Student: The target is the chloroplastic ATP synthase epsilon chain of Phaeodactylum tricornutum.

Target sequence: MVMNIRVLTPDRVICSTTADEVVLPGLTGQVGVLDGHAALITALETGLLRIKLNDKWTPIILCGGLAEIDRDRVTVLVNDVEELTDIGLSEATQELEKATLAVENAKTSKERLDASVELKKATARLEAVNYLS

Starting minibinder sequence: GEEEEKKLRKELKELVKKILEIILSEGKISEELFEIILKVFSRFIDSEDKDLFRAGMDMFERMADYFKIKDYERRRKIKEIAEKLLQ

Co-folded model of the target and the binder:
């Protein structure tokens, strides 16, 4: 059997589809989900959600959220998603370098937290390049 | 009206927070997870899209079941307020 995954923001449905596998950006690492997965509720960090269908992975950049997994159903509630555009490897690498420096140069706890979120987004963008045809 | 909906959504957020506080106090989630969950549900409670609002409240109820929360009075009140907002 395949899984059913829904990804929702407070404003819209991002996707509602079937999947062979889902990889979630959990707080402590990636969470791989196959059909029959035990019940789990977990927080999601800013990072890359990956949805596998018919041997093809579709990436979605999530901006923090919550996932509920129960056997063949995955529901992802997120604060926001980042649209993927034509991101080239060179541009994604430059953005990662810029974000890394921003974390290193942060002077306050708020600046460091904000910069860390941007670093996670830049990392997700670079990872996503591998999945864009 | 709009003022009454704001009061109901505020009450709903407070009830949700109380249930999450029970889950936290029982050691079933971390403080970091508590803050993330609260933020997510608060934003979905504020959704003007009734289907998205319902999806958020349905997940909350399933979460309360998952963590075996026995505060059935608050859980009932949450459902009642959610139903009013869905009318």
């Amino acid at each position: 059997m395949v899984m059913n995954i829904r990804v929702l923001t407070p404003d819209r449905v991002i996707c509602s589809t079937t999947a062979d596998e889902v990889v979630l950006p959990g707080l402590t690492g990636q969470v791989g989900v196959l059909d029959g997965h035990a019940a789990l509720i977990t927080a999601l960090e800013t990072g890359l959600l990956r949805i596998k269908l018919n041997d093809k992975w579709t990436p979605i950049i999530l901006c923090g959220g919550l996932a509920e997994i129960d056997r063949d159903r995955v529901t992802v509630l997120v604060n926001d998603v980042e649209e993927l555009t034509d991101i080239g490897l060179s541009e994604a690498t430059q953005e990662l370098e810029k974000a890394t420096l921003a974390v290193e140069n942060a002077k306050t706890s708020k600046e460091r937290l904000d910069a860390s979120v941007e670093l996670k987004k830049a990392t997700a963008r670079l990872e996503a390049v591998n999945y864009l045809s | 009206g709009e003022e009454e909906e704001k009061k109901l959504r505020k009450e709903l957020k407070e009830l949700v927070k109380k249930i999450l506080e029970i889950i936290l106090s029982e050691g079933k989630i971390s403080e970091e997870l508590f803050e993330i969950i609260l933020k997510v549900f608060s934003r979905f409670i504020d959704s003007e899209d009734k289907d998205l609002f319902r999806a958020g409240m349905d997940m909350f109820e399933r979460m309360a079941d998952y963590f075996k929360i026995k505060d059935y009075e608050r859980r009932r009140k949450i459902k009642e307020i959610a139903e009013k907002l869905l009318q």

Tutor: All structures and outcomes here are computed predictions, with no binding measurements behind them.

Student: What does p.Met63Ile do to the binder?

Tutor: Met63, on binder helix 3, rests against target Ile41. The predicted effect is neutral, so the starting sequence remains the working design. Isoleucine keeps that contact, although binder Tyr66 loses target Leu40. Either hydrophobic side chain seems adequate here.

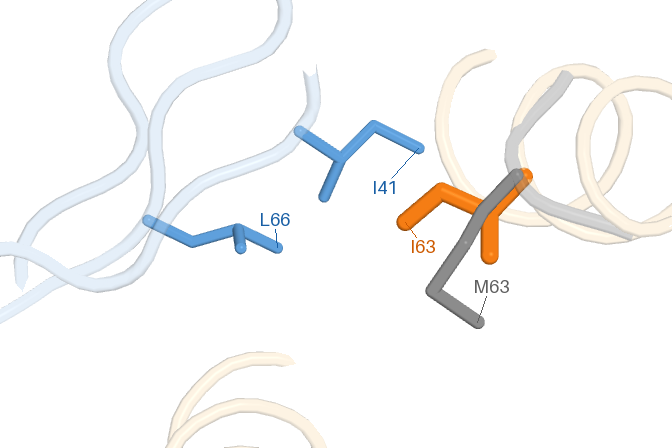
Binder p.Met63Ile beside target Ile41 and Leu66, with the old side chain gray, the new one orange and target residues blue. These views use one predicted model apiece and draw its polar contacts as dashes; some don't hold up in repeat predictions, and the text doesn't count them.

Student: And p.Phe44Tyr, on helix 2?

Tutor: Phe44 nestles among target Leu8, Thr9, Pro10 and Leu77. The replacement is strongly disfavored by the calculation and is dropped. No reliable binding arrangement emerges, so the new contacts are unknown. The added hydroxyl may be costly to bury in these largely nonpolar surroundings.

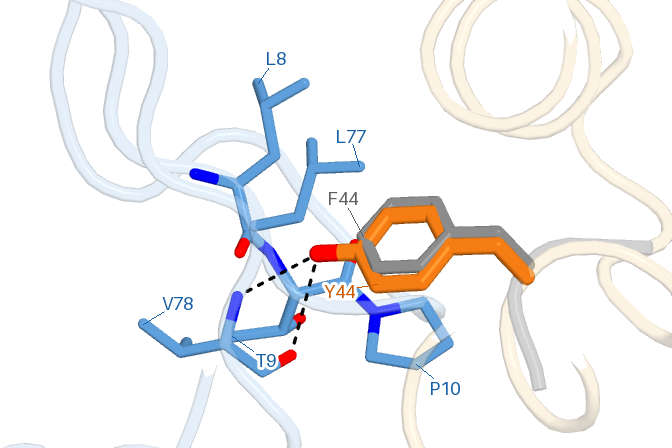
Binder p.Phe44Tyr with target Leu8, Thr9, Pro10, Leu77 and Val78.

Student: Binder Leu52, on helix 3, touches target Leu8, Asp11 and Arg12. How does p.Leu52Ile fare?

Tutor: It is predicted to strengthen binding greatly, and this becomes the working design. Isoleucine keeps those neighbors and adds target Pro10. Branching closer to the backbone may fit this target loop better, at least in the present binder, though the contact change is small for so large a gain.

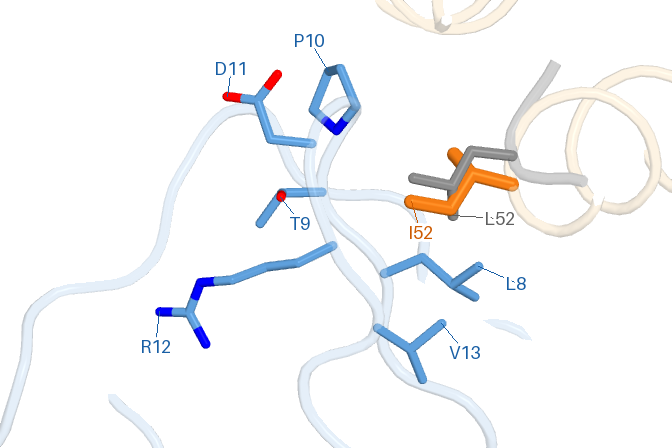
Binder p.Leu52Ile against the target stretch from Leu8 to Val13.

Student: What about p.Glu32Lys/p.Leu33Ser/p.Gly56Ala?

Tutor: On binder helix 2, Glu32 grazes target Leu27 and Leu33 lies against target Ala43; on helix 3, Gly56 just reaches target Leu77. The combination outperforms in silico, and all three replacements join the working design.

Lys32 leans on target Leu27 and forms a salt bridge with target Glu45, despite the like charge of target Lys120 nearby. Ser33 and Ala56 make only faint contact. Binder Ile36, Ile37 and Phe44 gain target Gly65, Ala43 and Val78, respectively, while binder Arg43 loses its packing against target Asn79. The salt bridge is a plausible contributor, but no replacement is isolated.

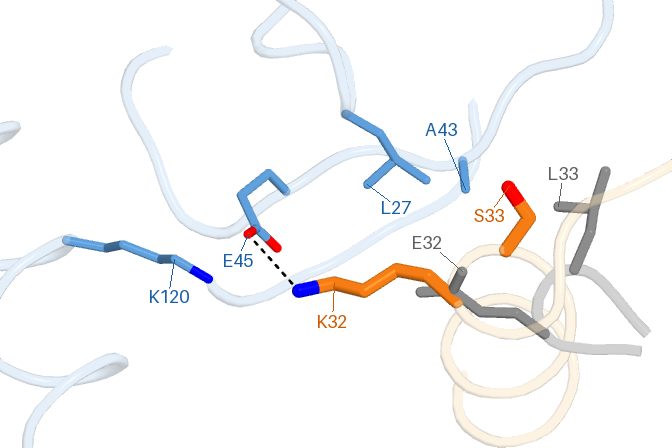
Binder p.Glu32Lys/p.Leu33Ser near target Leu27, Ala43, Glu45 and Lys120.

Student: How does p.Ser33Asp/p.Val40Ile/p.Ile52Leu compare with that?

Tutor: Ser33 brushes target Leu27 and Ala43, Val40 on helix 2 covers target Gly65 and Leu77, and Ile52 meets target Pro10, Asp11 and Arg12. The predicted effect is strongly negative, so none is kept. The binder docks differently: Asp33 pairs with target Arg6, Ile40 meets target Leu66, Glu68 and Thr75, and Leu52 moves to target Ile41, Thr42 and Ala43. These contacts describe the rearrangement without revealing its cause.

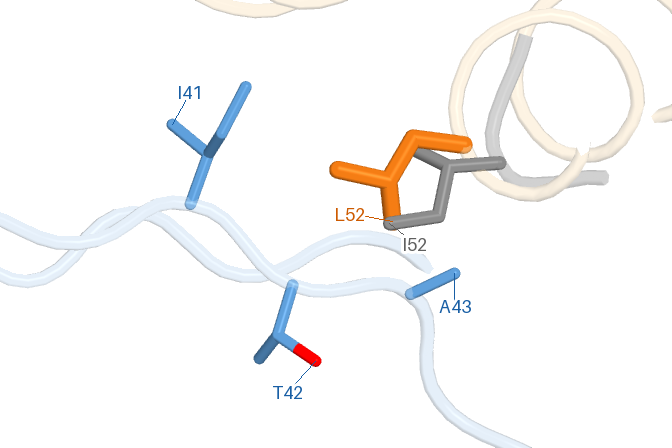
Binder p.Ile52Leu near target Ile41, Thr42 and Ala43, with the old binder laid onto the new pose.

Student: Binder Ala56 hardly reaches target Leu77. What happens with p.Ala56Asp?

Tutor: Predicted binding is essentially unchanged, and alanine stays. Aspartate makes fuller contact with target Leu77, but a carboxylate is a poor partner for leucine, which may cancel any benefit.

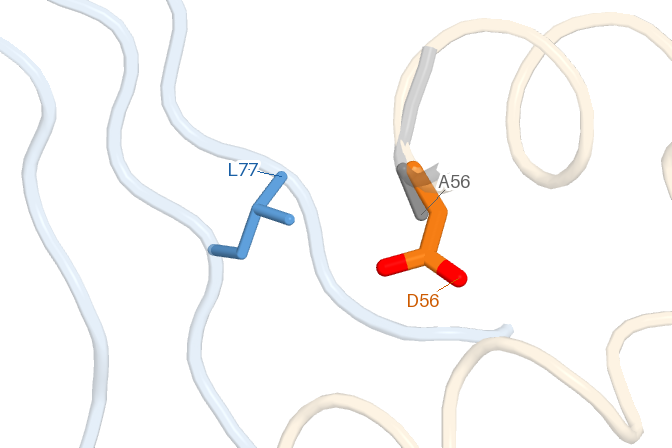
Binder p.Ala56Asp next to target Leu77.

Student: And p.Lys32Arg/p.Ser33Val/p.Val40Met?

Tutor: Lys32 contacts target Leu27 and Glu45, Ser33 skims target Leu27 and Ala43, and Val40 sits over target Gly65 and Leu77. This design underperforms in silico and is set aside. Arg32 keeps the salt bridge but loses target Leu27, Val33 rests on target Ala43, and Met40 adds target Leu66. Meanwhile, binder Ile36 and Ile37 both lose target Ala43. The longer methionine might unseat the helix, though the blame cannot be assigned to it alone.

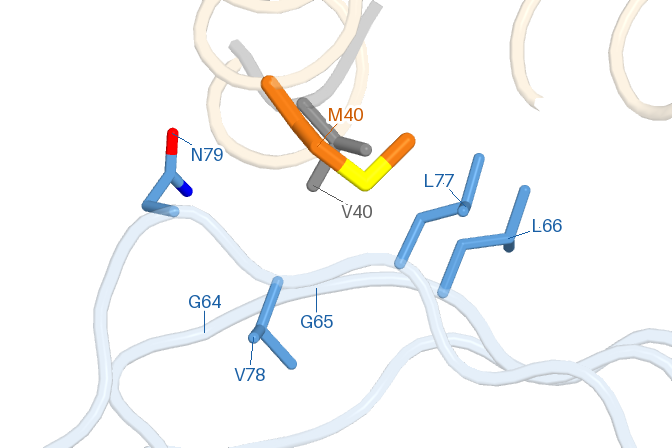
Binder p.Val40Met among target Gly65, Leu66, Leu77 and their neighbors.

Student: What does the calculation make of p.Ser33Glu/p.Arg43Lys/p.Ile52Leu?

Tutor: Arg43, on helix 2, touches target Pro10 and hydrogen-bonds to the backbone of target Asn79. Ser33 grazes target Leu27 and Ala43, and Ile52 spans target Pro10 to Arg12. The calculation has no real preference, so the working design stands. Glu33 contacts both of serine's neighbors more fully, Lys43 lies against target Asn79 without the hydrogen bond, and Leu52 trades target Pro10 for Leu8. Gains and losses may balance, or each may matter little.

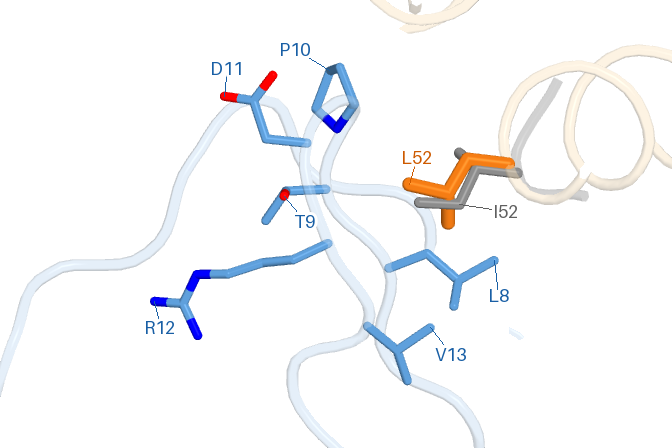
Binder p.Ile52Leu alongside target Leu8 through Val13.

Student: What comes of p.Lys32Trp/p.Ser33Met/p.Phe44Tyr?

Tutor: Lys32 has target Leu27 and Glu45 as partners, Ser33 lightly meets target Leu27 and Ala43, and Phe44 lies among target Leu8, Thr9, Pro10, Leu77 and Val78. The set is predicted to weaken binding and is not adopted. Trp32 keeps target Leu27 but forfeits the salt bridge, while Met33 settles against target Leu27 and Ala43. Tyr44 retains the ring's contacts and hydrogen-bonds to the target backbone at Leu8, Thr9 and Val78. Those bonds may not repay burying the hydroxyl, consistent with tyrosine's earlier result, but the lost salt bridge could also contribute.

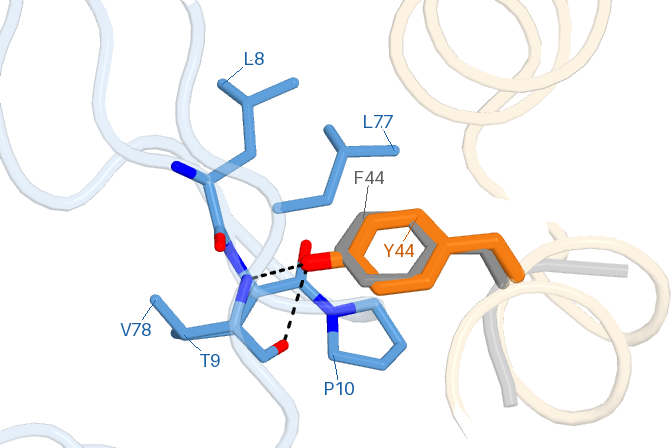
Binder p.Phe44Tyr surrounded by target Leu8, Thr9, Pro10, Leu77 and Val78.

Student: What about p.Ile52Leu alone, where isoleucine touches target Pro10, Asp11 and Arg12?

Tutor: The two perform about equally in silico, and isoleucine stays. Leucine again exchanges target Pro10 for Leu8, and binder Phe44 loses target Val78. Isoleucine's earlier large advantage does not reappear. It may depend on the surrounding binder sequence; the contacts do not explain the difference.

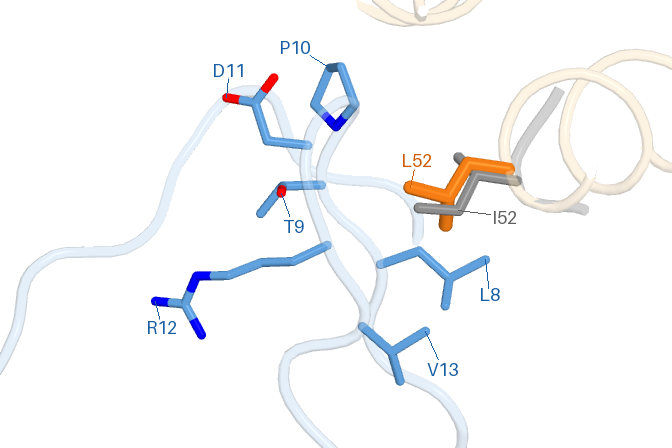
Binder p.Ile52Leu facing target Leu8 through Val13.

Student: Binder Asp49, in the loop between helices 2 and 3, only grazes target Asp11. What does p.Asp49Leu do?

Tutor: It is predicted to weaken binding greatly, so aspartate remains. Leu49 finds no lasting partner, and the binder shifts. Its Glu11, Leu12 and Leu15 now reach the target, while its Ile37, Lys39 and Arg43 lose contacts. Aspartate often stabilizes turns and helix starts, so it may help shape the binder despite scarcely meeting the target.

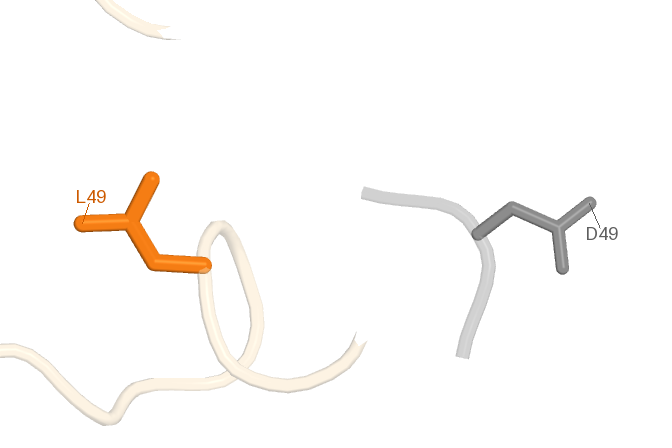
Binder p.Asp49Leu, with the old binder laid onto the new pose and no target residue close enough to draw.

Student: Binder Arg62, on helix 3, forms a salt bridge with target Glu68. How about p.Arg62His?

Tutor: The predicted effect is neutral, and arginine is retained. Histidine still lies against target Glu68 and hydrogen-bonds to it, suggesting that a full charge pair is unnecessary here.

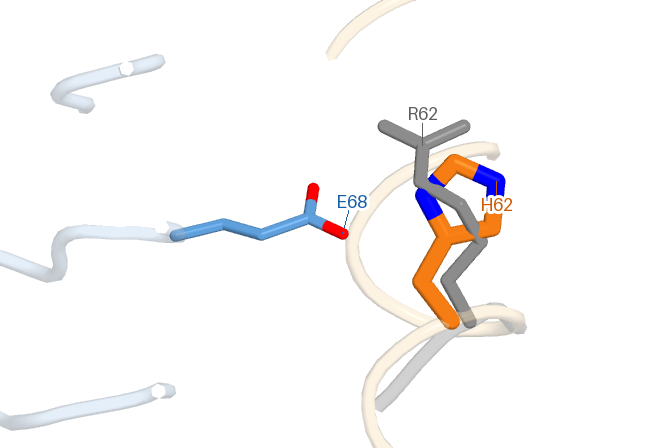
Binder p.Arg62His opposite target Glu68.

Student: And p.Arg43Leu, where arginine touches target Pro10 and bonds to the backbone of target Asn79?

Tutor: It is neither favored nor disfavored by the calculation, so Arg43 stays. Leucine gives up both interactions and simply rests against target Asn79. That hydrogen bond appears dispensable, as the lysine design also suggests.

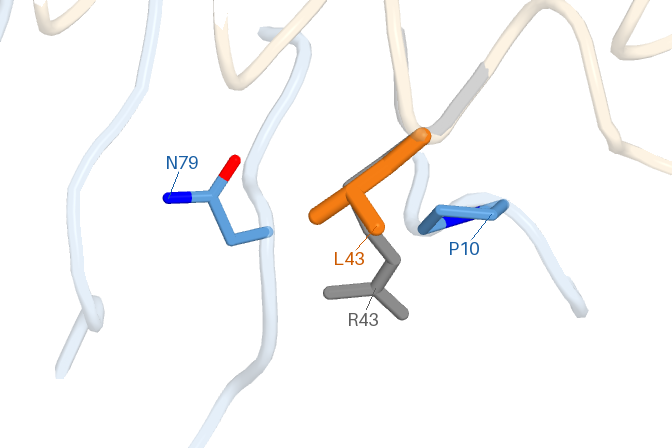
Binder p.Arg43Leu with target Pro10 and Asn79.

Student: How does p.Ser33Thr/p.Phe44Leu/p.Ile52Ser turn out?

Tutor: Ser33 skims target Leu27 and Ala43, Phe44 lies between target Leu8 to Pro10 and Leu77 to Val78, and Ile52 covers target Pro10 to Arg12. The design underperforms by a wide margin in silico and is discarded. Thr33 meets target Ala43, Leu44 reaches only target Pro10 and Leu77, and Ser52 exchanges packing for a hydrogen bond to the backbone of target Thr9. Reduced nonpolar coverage at binder positions 44 and 52 is a likely cause, though their shares cannot be separated.

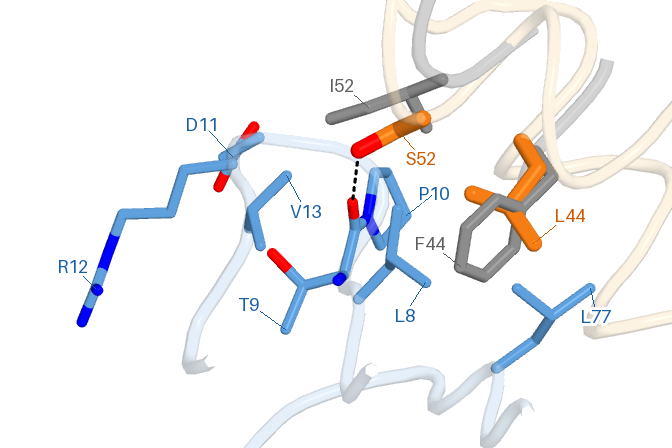
Binder p.Phe44Leu/p.Ile52Ser with target Leu8 through Val13 and Leu77.

Student: What if p.Ile52Lys changes the residue covering target Pro10, Asp11 and Arg12?

Tutor: Predicted binding holds level, and isoleucine remains. Lysine keeps those contacts and adds target Leu8 and Val13, with no salt bridge to target Asp11. Its long hydrocarbon stem probably stands in for a hydrophobic side chain.

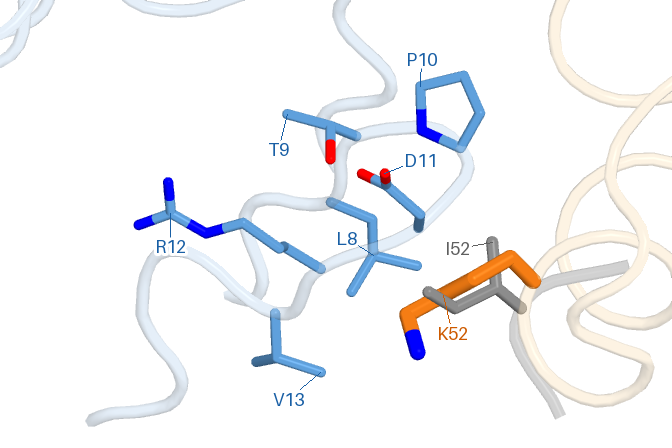
Binder p.Ile52Lys along target Leu8 through Val13.

Student: What is predicted for p.Lys32Arg/p.Lys39Leu/p.Arg62Gly?

Tutor: Lys32 contacts target Leu27 and Glu45, Lys39 on helix 2 touches target Asn79, and Arg62 pairs with target Glu68. The result is about even in silico, leaving the working design in place. Arg32 and Leu39 preserve their positions' contacts, while Gly62 only brushes target Ile41 and Glu68. Unless the other replacements compensate, the salt bridge from binder position 62 seems to contribute little.

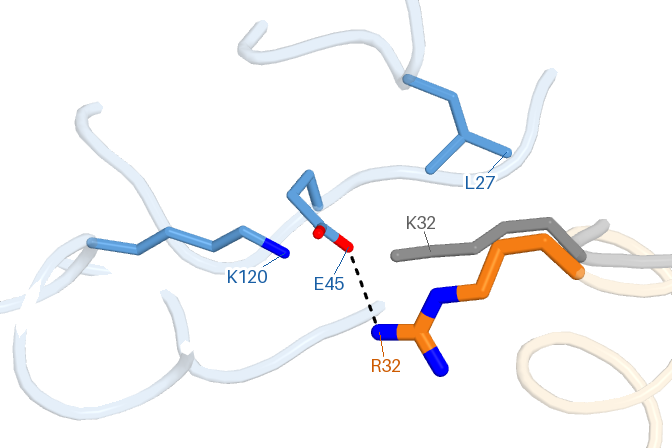
Binder p.Lys32Arg near target Leu27, Glu45 and Lys120.

Student: Binder Met59, on helix 3, lies across target Leu66, Glu68, Thr75 and Leu77. What does p.Met59Trp bring?

Tutor: A negative predicted effect, so methionine stays. Tryptophan gains target Ile41 and loses Thr75, while binder Ile36 loses target Leu27 and binder Ile37 loses target Ala43. The rigid ring may fit the target's strands less readily than flexible methionine, disturbing the neighboring binder helix.

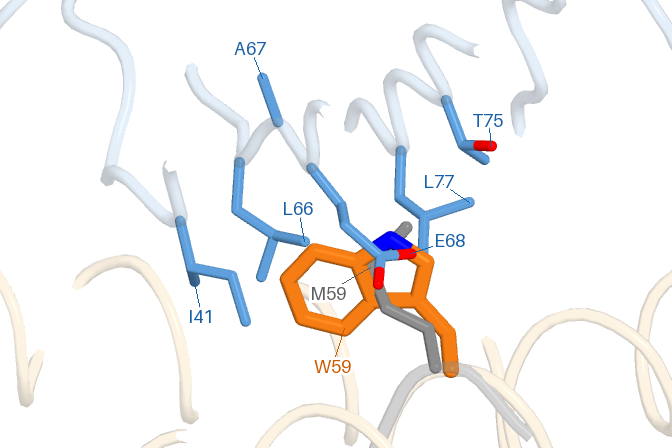
Binder p.Met59Trp with target Ile41, Leu66, Glu68, Thr75 and Leu77.

Student: And p.Phe44Asn/p.Ser47Lys/p.Ile52Met?

Tutor: All three original residues touch target Pro10. Phe44 also reaches the strands at target Leu8 and Leu77, Ser47 in the binder loop hydrogen-bonds to the proline's backbone, and Ile52 extends to target Arg12. The calculation strongly disfavors this design, and it is dropped. Its placement is too uncertain to read contacts from. Losing the aromatic ring would fit the other results at binder position 44, but the accompanying replacements could matter too.

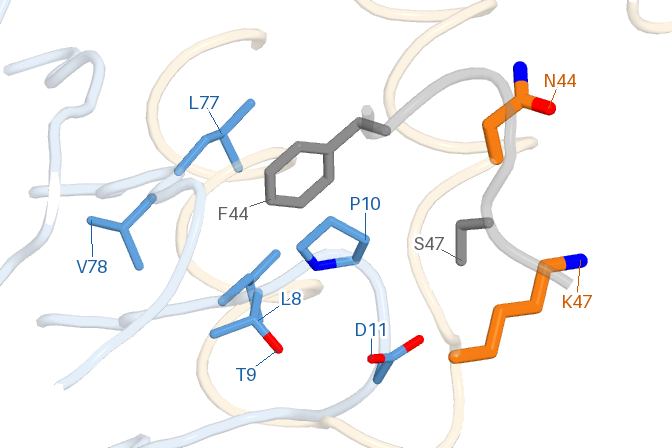
Binder p.Phe44Asn/p.Ser47Lys laid onto the earlier design's pose, near target Leu8 through Asp11, Leu77 and Val78.

Student: Binder Val40 rests on target Gly65 and Leu77. How does p.Val40Trp fare?

Tutor: The predicted effect is strongly negative, and valine is kept. Tryptophan spreads over target Gly64, Gly65, Leu66 and Asn79 but leaves Leu77. Binder Ile36, Ile37 and Lys39 lose target Gly65, Ala43 and Asn79, respectively. A target glycine lets a helix approach closely, and a large ring probably props it away.

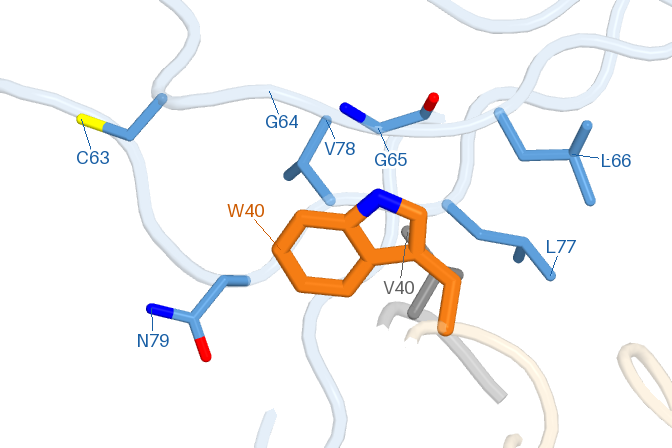
Binder p.Val40Trp beside target Cys63 through Leu66 and Leu77 through Asn79.

Student: Which design comes out best overall?

Tutor: The one carrying p.Glu32Lys/p.Leu33Ser/p.Leu52Ile/p.Gly56Ala. It far outperforms the start in silico, and its interface is predicted with confidence.

Final sequence: GEEEEKKLRKELKELVKKILEIILSEGKISEKSFEIILKVFSRFIDSEDKDIFRAAMDMFERMADYFKIKDYERRRKIKEIAEKLLQ

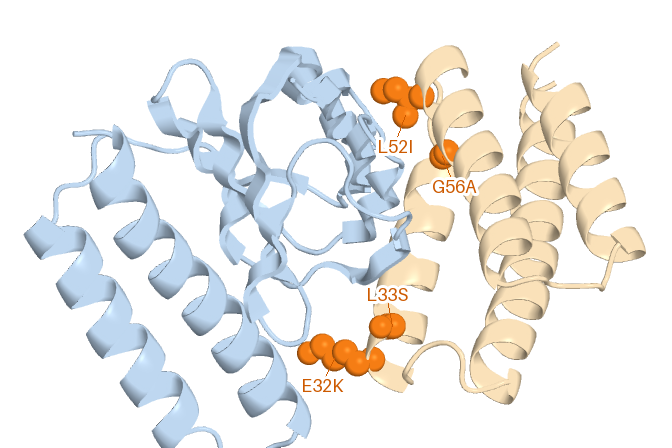
The whole final complex, with the target pale blue, the binder pale orange and side chains that differ from the start as orange spheres.

Student: So what does this target want from a binder?

Tutor: The predictions favor a closely fitted, mostly hydrophobic face on two helices. At its center, they favor binder Phe44 among target Leu8, Pro10 and Leu77, compact Val40 over target Gly65, and flexible Met59 across target Leu66 and Leu77. Binder Ile36, Ile37, Phe41, Met63 and Tyr66 extend that face, although of these only Met63 is varied.

Binder position 52 appears to need enough hydrocarbon to cover the target loop around Asp11: isoleucine serves, and leucine or lysine does about as well in the final sequence. A positive side chain at binder position 32 suits target Glu45, though its benefit is never isolated. Binder positions 43 and 62 tolerate the single replacements tried.

The predictions argue against tryptophan at binder positions 40 and 59, and against leucine in place of the loop's Asp49. Every design that gives binder Phe44 a hydroxyl or removes its ring is also disfavored by the calculation.